Residue replacements in an antibody Fv against an integrase DNA-binding domain-containing protein

The target was an integrase DNA-binding domain-containing protein from Xanthomonadaceae.

Target sequence: MLTDTKLRSLKPRASVYRMADCTGLAIEVRPTGSKQWRCRYRFAGKANMAALGEYPSMSLQQARAERDRLRALLKGG

Starting Fv, with heavy (HC) and light (LC) chains each numbered sequentially: VH: EVQLVESGGDLVKPGGSLKLSCAASGFTFSSYAMSWVRQTPDKRLEWVATIFQKGNYIYYPDSVKGRFTISRDNAKNTLYLQMSSLKSEDSAMYYCARLKSEDGSPLAYWGQGTLVTVSA VL: DIVMTQSPSSLTVTAGEKVTMSCTSSQSLLDEYYGRNYLTWYQQKPGQPPKVLIYWASTRYSGVPDRFTGSGSGTDFTLTISSVQAEDLAVYYCQNDGDELLTFGGGTKLELK

All structures here were modeled, so every effect on binding is a prediction, not a measurement.

Trial 1 made LC Y38F, in CDR-L1, where the tyrosine packed against target Ser15. Computed binding went down sharply from the baseline, the starting design. No reliable bound model emerged. The missing hydroxyl probably mattered, although the packing contact alone did not explain why.

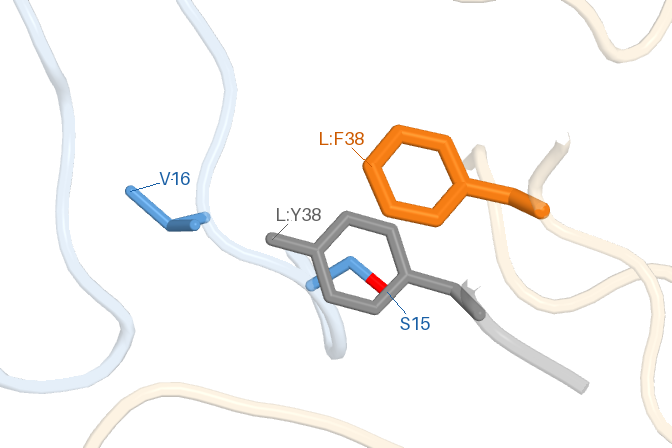
LC Y38F near target Ser15 and Val16, with the old side chain gray, the new one orange and target residues blue. Here and below, any dashes link polar atoms that lie close in one sampled model; the description keeps to bonds found in a majority of the models.

In trial 2, HC S101V replaced a CDR-H3 serine that grazed target Pro31 and Thr32. Predicted binding held level, and the baseline stayed. Valine made no lasting contact. HC Glu102 settled against target Arg30 and Pro31, perhaps offsetting a lost salt bridge between HC Asp103 and target Arg30.

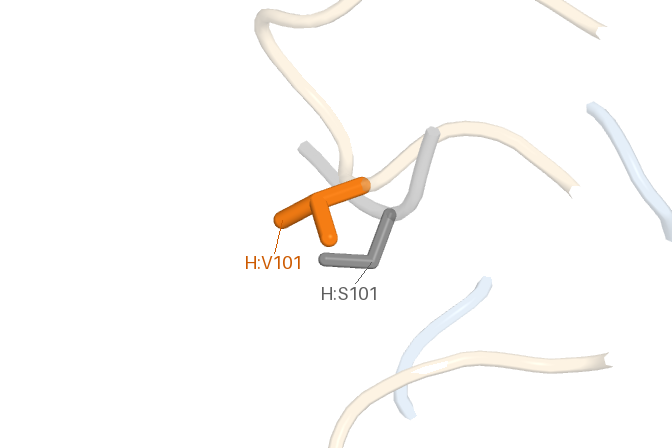
HC S101V, with no target residue near enough to draw.

Trial 3 paired HC S101I, at the same serine, with LC D99Q, at a CDR-L3 aspartate that brushed target Arg13. Computed binding was essentially unchanged, and neither was kept. Isoleucine rested on target Pro31 and glutamine remained peripheral. The HC Asp103 salt bridge and LC Tyr33 packing on target Arg40 disappeared, possibly canceling any benefit.

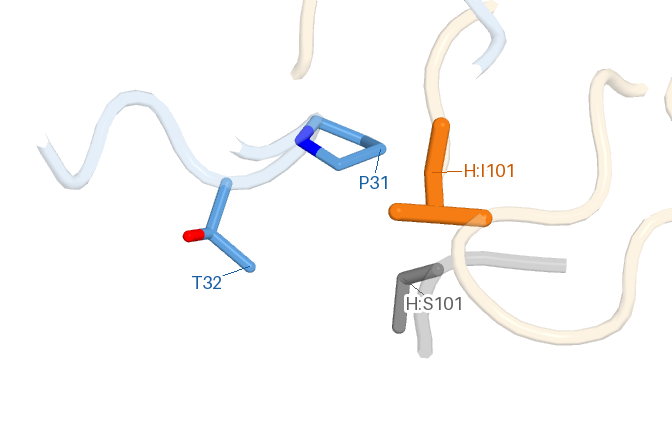
HC S101I beside target Pro31 and Thr32.

Trial 4 combined LC Y38D and LC D97Y. Tyr38 had packed against target Ser15, to which Asp97, in CDR-L3, made a backbone hydrogen bond. The pair gave a large predicted loss and was dropped. The complex could not be modeled with confidence. Swapping a ring and a charge may have disrupted the fit around Ser15, but the two effects could not be separated.

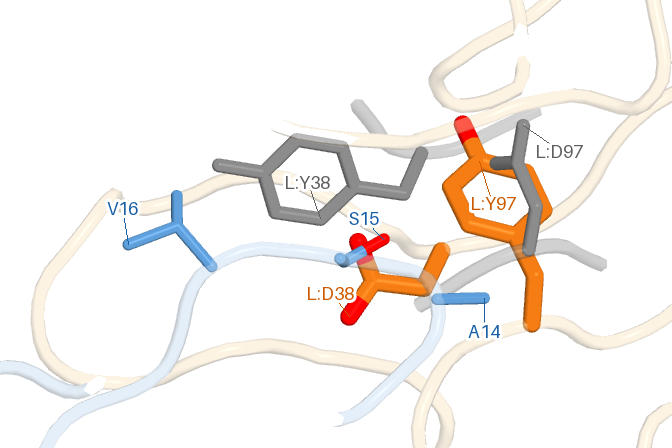
LC Y38D and D97Y near target Ala14, Ser15 and Val16.

Trial 5 tested LC Y34F. This CDR-L1 tyrosine lay against target Val16, Arg18 and Glu28 and hydrogen-bonded to Glu28 and Arg30. The variant was a poorer predicted binder and was set aside. Phenylalanine kept the Val16 and Arg18 packing but lost both hydrogen bonds, suggesting that these charged partners needed the hydroxyl. LC Asp31 also lost its salt bridge to target Arg18, and a new bond from LC Tyr38 to the target Val16 backbone apparently did not compensate.

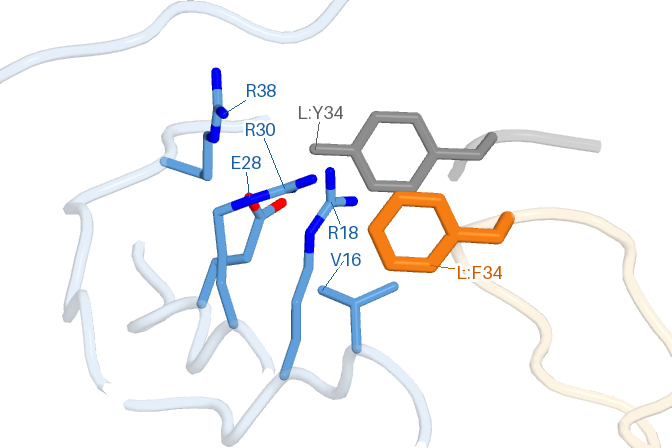
LC Y34F among target Val16, Arg18, Glu28, Arg30 and Arg38.

In trial 6, HC Y57V replaced a CDR-H2 ring that packed against target Lys11 and Pro12. It was predicted to bind much more weakly and was discarded. Its position on the target became uncertain, probably because valine was too short to cover the proline ring and the lysine's hydrocarbon stem.

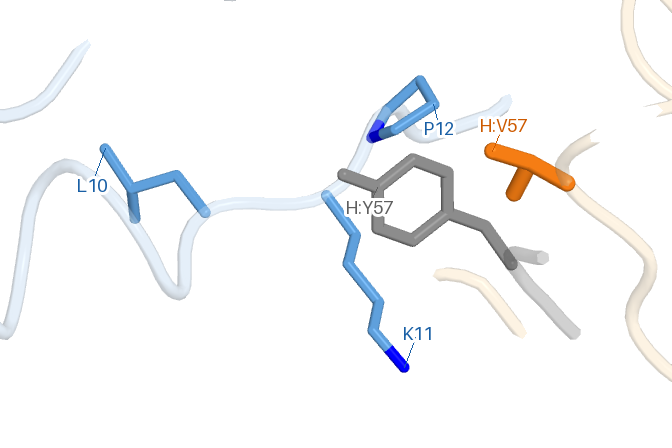
HC Y57V near target Leu10, Lys11 and Pro12.

Trial 7 introduced HC A33I and HC F52W. Ala33, in CDR-H1, had no stable target contact, while Phe52, in CDR-H2, packed against target Pro12 and Arg13. Together they were predicted to boost binding, and both entered the baseline. Tryptophan kept that packing and hydrogen-bonded to the target Pro31 backbone, which isoleucine's residue only approached lightly. HC Ser105 gained a hydrogen bond to target Ser15, while LC Tyr33 left target Arg40. The indole NH offered a plausible explanation, but neither replacement was tested alone.

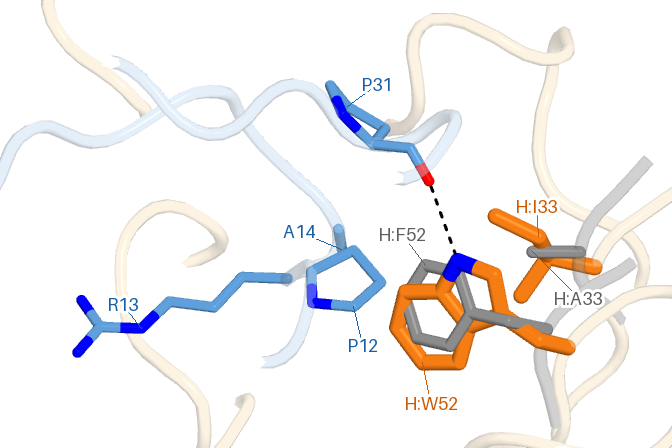
HC A33I and F52W near target Pro12, Arg13, Ala14 and Pro31.

Trial 8 made HC Y57F at the tyrosine covering target Lys11 and Pro12. Predicted binding scarcely moved, so tyrosine stayed. Phenylalanine preserved both contacts, and LC Tyr33 returned to target Arg40. Set beside the valine result, this suggested that the ring mattered and its hydroxyl was dispensable.

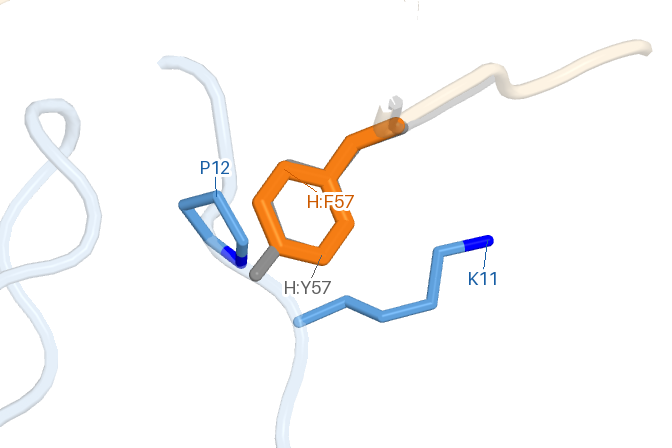
HC Y57F beside target Lys11 and Pro12.

Trial 9 tried LC Y38L at the tyrosine against target Ser15. The replacement was predicted to diminish binding greatly and was not kept. As with phenylalanine, no dependable complex was obtained, so a purely hydrophobic side chain seemed insufficient beside this polar serine.

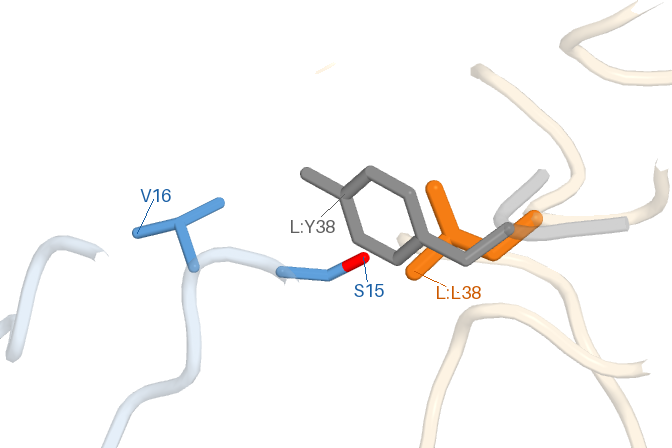
LC Y38L near target Ser15 and Val16.

In trial 10, LC D99E lengthened an aspartate that, in the current baseline, formed a salt bridge with target Arg13. Computed binding went down, and aspartate stayed. Glutamate kept the bridge, but LC Glu100 lost its own to Arg13, LC Leu102 left target Ala14, and HC Ser105 lost its bond to target Ser15. The extra length may have unsettled these neighbors.

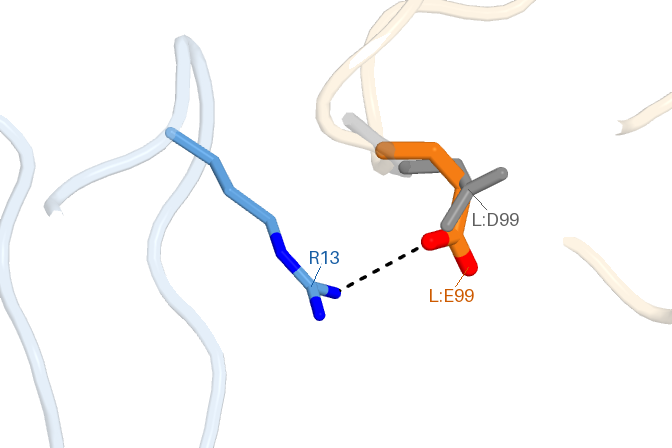
LC D99E beside target Arg13.

Trial 11 made HC W52K, where tryptophan packed against target Pro12 and Arg13 and bonded to the Pro31 backbone. The result was a far poorer predicted binder, which was rejected. No convincing binding arrangement was found. Lysine probably failed to replace the flat packing surface, and its positive charge may have been repelled by target Arg13.

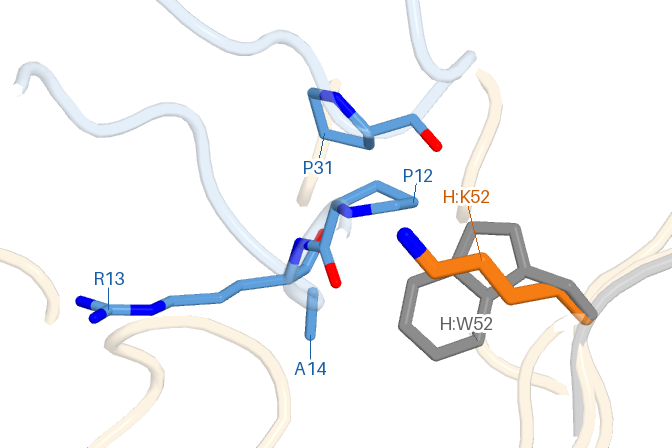
HC W52K laid onto the earlier design's pose, near target Pro12, Arg13, Ala14 and Pro31.

Trial 12 tested LC D97E at the aspartate whose backbone bonded to target Ser15. There was no clear predicted change, and the baseline stood. The bond survived, as expected for one made by the main chain. HC Ser105 lost hydrogen bonds to target Ala14 and Ser15, and LC Leu102 left Ala14, at little apparent cost.

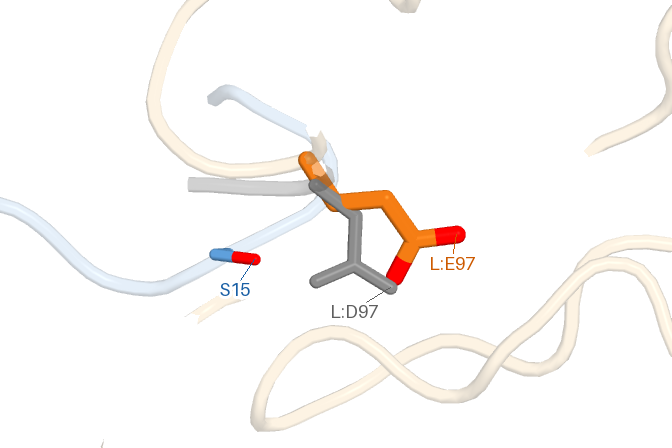
LC D97E beside target Ser15.

In trial 13, HC L99M replaced a CDR-H3 leucine resting on target Ala14. The variant was predicted to bind more tightly and became the baseline. Methionine kept the contact, while the salt bridge from LC Glu100 to target Arg13 was lost. A flexible, unbranched chain may have fitted the alanine better, though the contacts did not account for the gain.

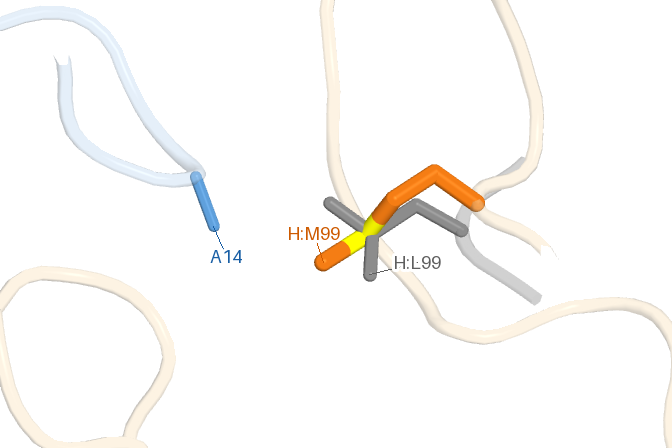
HC L99M beside target Ala14.

Trial 14 placed LC Y38H at the tyrosine packed against target Ser15. This gave a predicted loss, and tyrosine was retained. Histidine both packed against Ser15 and hydrogen-bonded to it. The setback was milder than with phenylalanine or leucine, suggesting that a polar ring supplied part of what tyrosine offered.

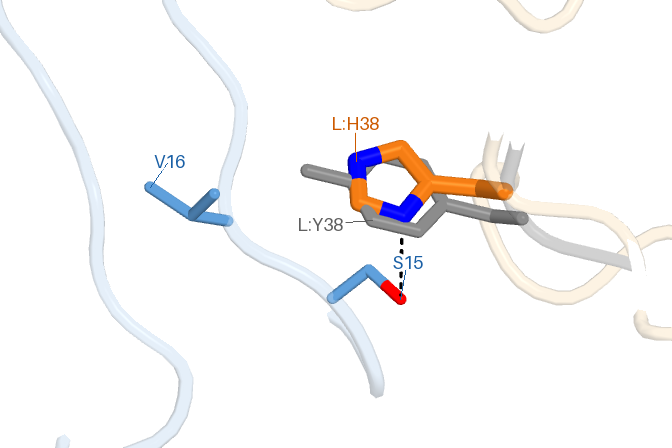
LC Y38H near target Ser15 and Val16.

Trial 15 made LC Y33M, in CDR-L1, where tyrosine lay against target Arg18 and Met49. Computed binding stayed about the same, and the replacement was not adopted. Methionine reached both residues, so this surface appeared to accept nonpolar packing without a ring.

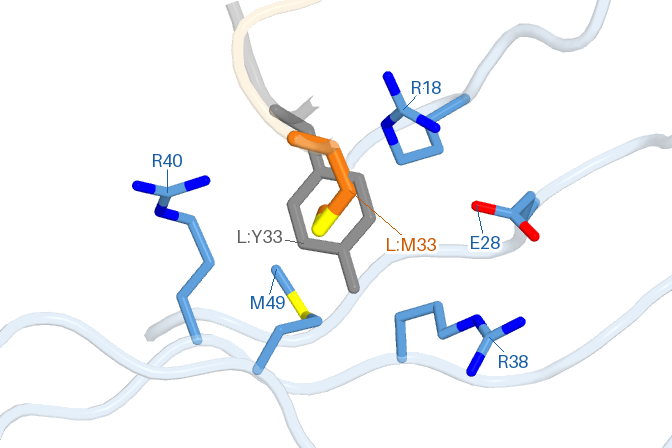
LC Y33M near target Arg18, Glu28, Arg38, Arg40 and Met49.

Trial 16 tried LC D97M at the aspartate with a backbone bond to target Ser15. Computed binding went up, and methionine joined the baseline. The bond persisted while CDR-H3 contacts shifted: HC Ser101 packed against target Pro31 and Thr32, HC Asp103 bonded to the target Val16 backbone, and HC Ser105 let go of target Ala14. Since glutamate had made little difference, removing the charge may have helped indirectly by letting that loop resettle.

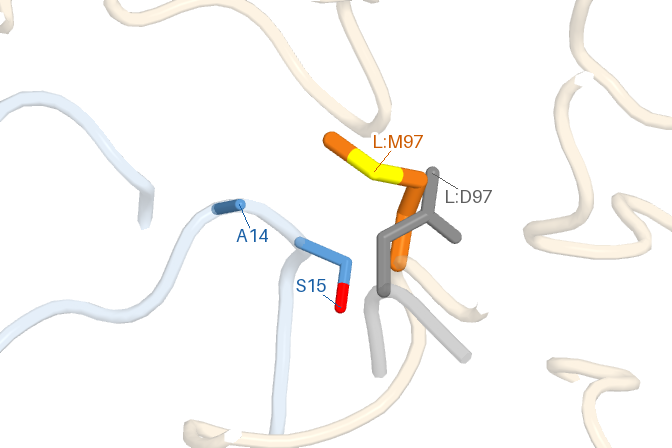
LC D97M near target Ala14 and Ser15.

In trial 17, HC G104R replaced a CDR-H3 glycine joined to target Ala14 by a hydrogen bond between their backbones. A large predicted loss followed, and glycine stayed. The Fv could no longer be placed reliably. Such a close approach probably left no room for arginine, or required a backbone shape that favored glycine.

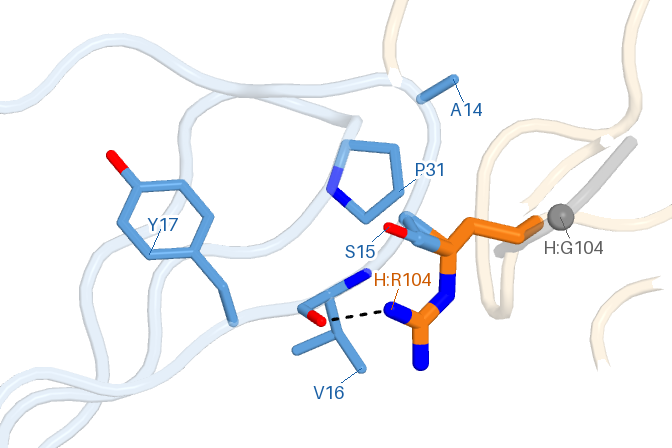
HC G104R near target Ala14, Ser15, Val16, Tyr17 and Pro31.

Trial 18 tested LC Y33W at the tyrosine against target Arg18 and Met49. Predicted binding was comparable, so the baseline remained. Tryptophan kept Met49 and traded Arg18 for target Asn48, again suggesting a tolerant site.

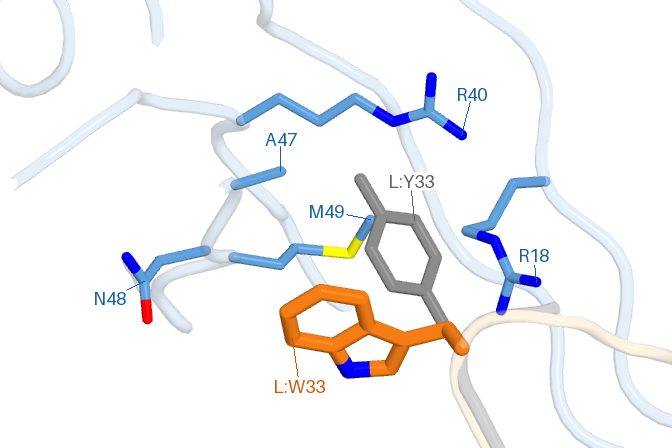
LC Y33W near target Arg18, Arg40, Ala47, Asn48 and Met49.

The best design came from trial 16 and carried HC A33I, F52W and L99M with LC D97M. It was a far better predicted binder than the start, with a confidently modeled interface.

Final sequence: VH: EVQLVESGGDLVKPGGSLKLSCAASGFTFSSYIMSWVRQTPDKRLEWVATIWQKGNYIYYPDSVKGRFTISRDNAKNTLYLQMSSLKSEDSAMYYCARMKSEDGSPLAYWGQGTLVTVSA VL: DIVMTQSPSSLTVTAGEKVTMSCTSSQSLLDEYYGRNYLTWYQQKPGQPPKVLIYWASTRYSGVPDRFTGSGSGTDFTLTISSVQAEDLAVYYCQNMGDELLTFGGGTKLELK

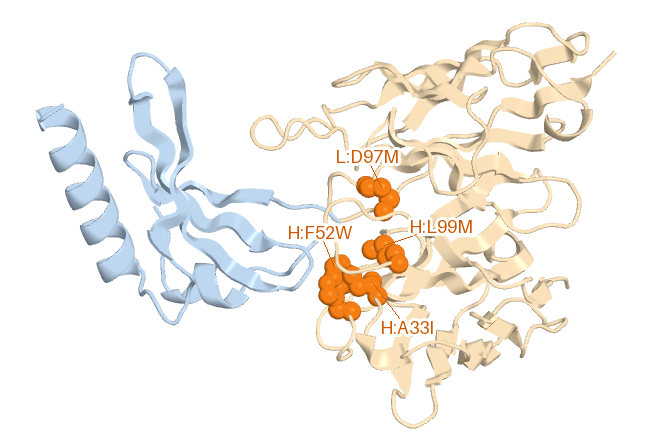
The final complex, with the target pale blue, the binder pale orange and side chains that differ from the start as orange spheres.

The predictions favored a binder that gripped the target's Lys11 to Val16 loop with aromatic rings and backbone hydrogen bonds. Target Lys11, Pro12 and Arg13 suited tyrosine or phenylalanine at HC 57 and tryptophan at HC 52, the latter introduced together with HC Ile33. HC Ile58 and Tyr59 added hydrogen bonds there. Around target Ala14 and Ser15, the models preferred methionine at HC 99 and LC 97, glycine at HC 104 and tyrosine at LC 38. Target Glu28 and Arg30 called for the hydroxyl of LC Tyr34, while LC Asp31 and Glu100 paired with target Arg18 and Arg13, respectively, in the final model.

LC 33 and HC 101 tolerated replacements without a predicted gain. The predictions argued against removing the hydroxyl at LC 34 or 38, exchanging the rings at HC 52 and 57 for a charged or small side chain, lengthening the acid at LC 99, and putting arginine in place of HC Gly104.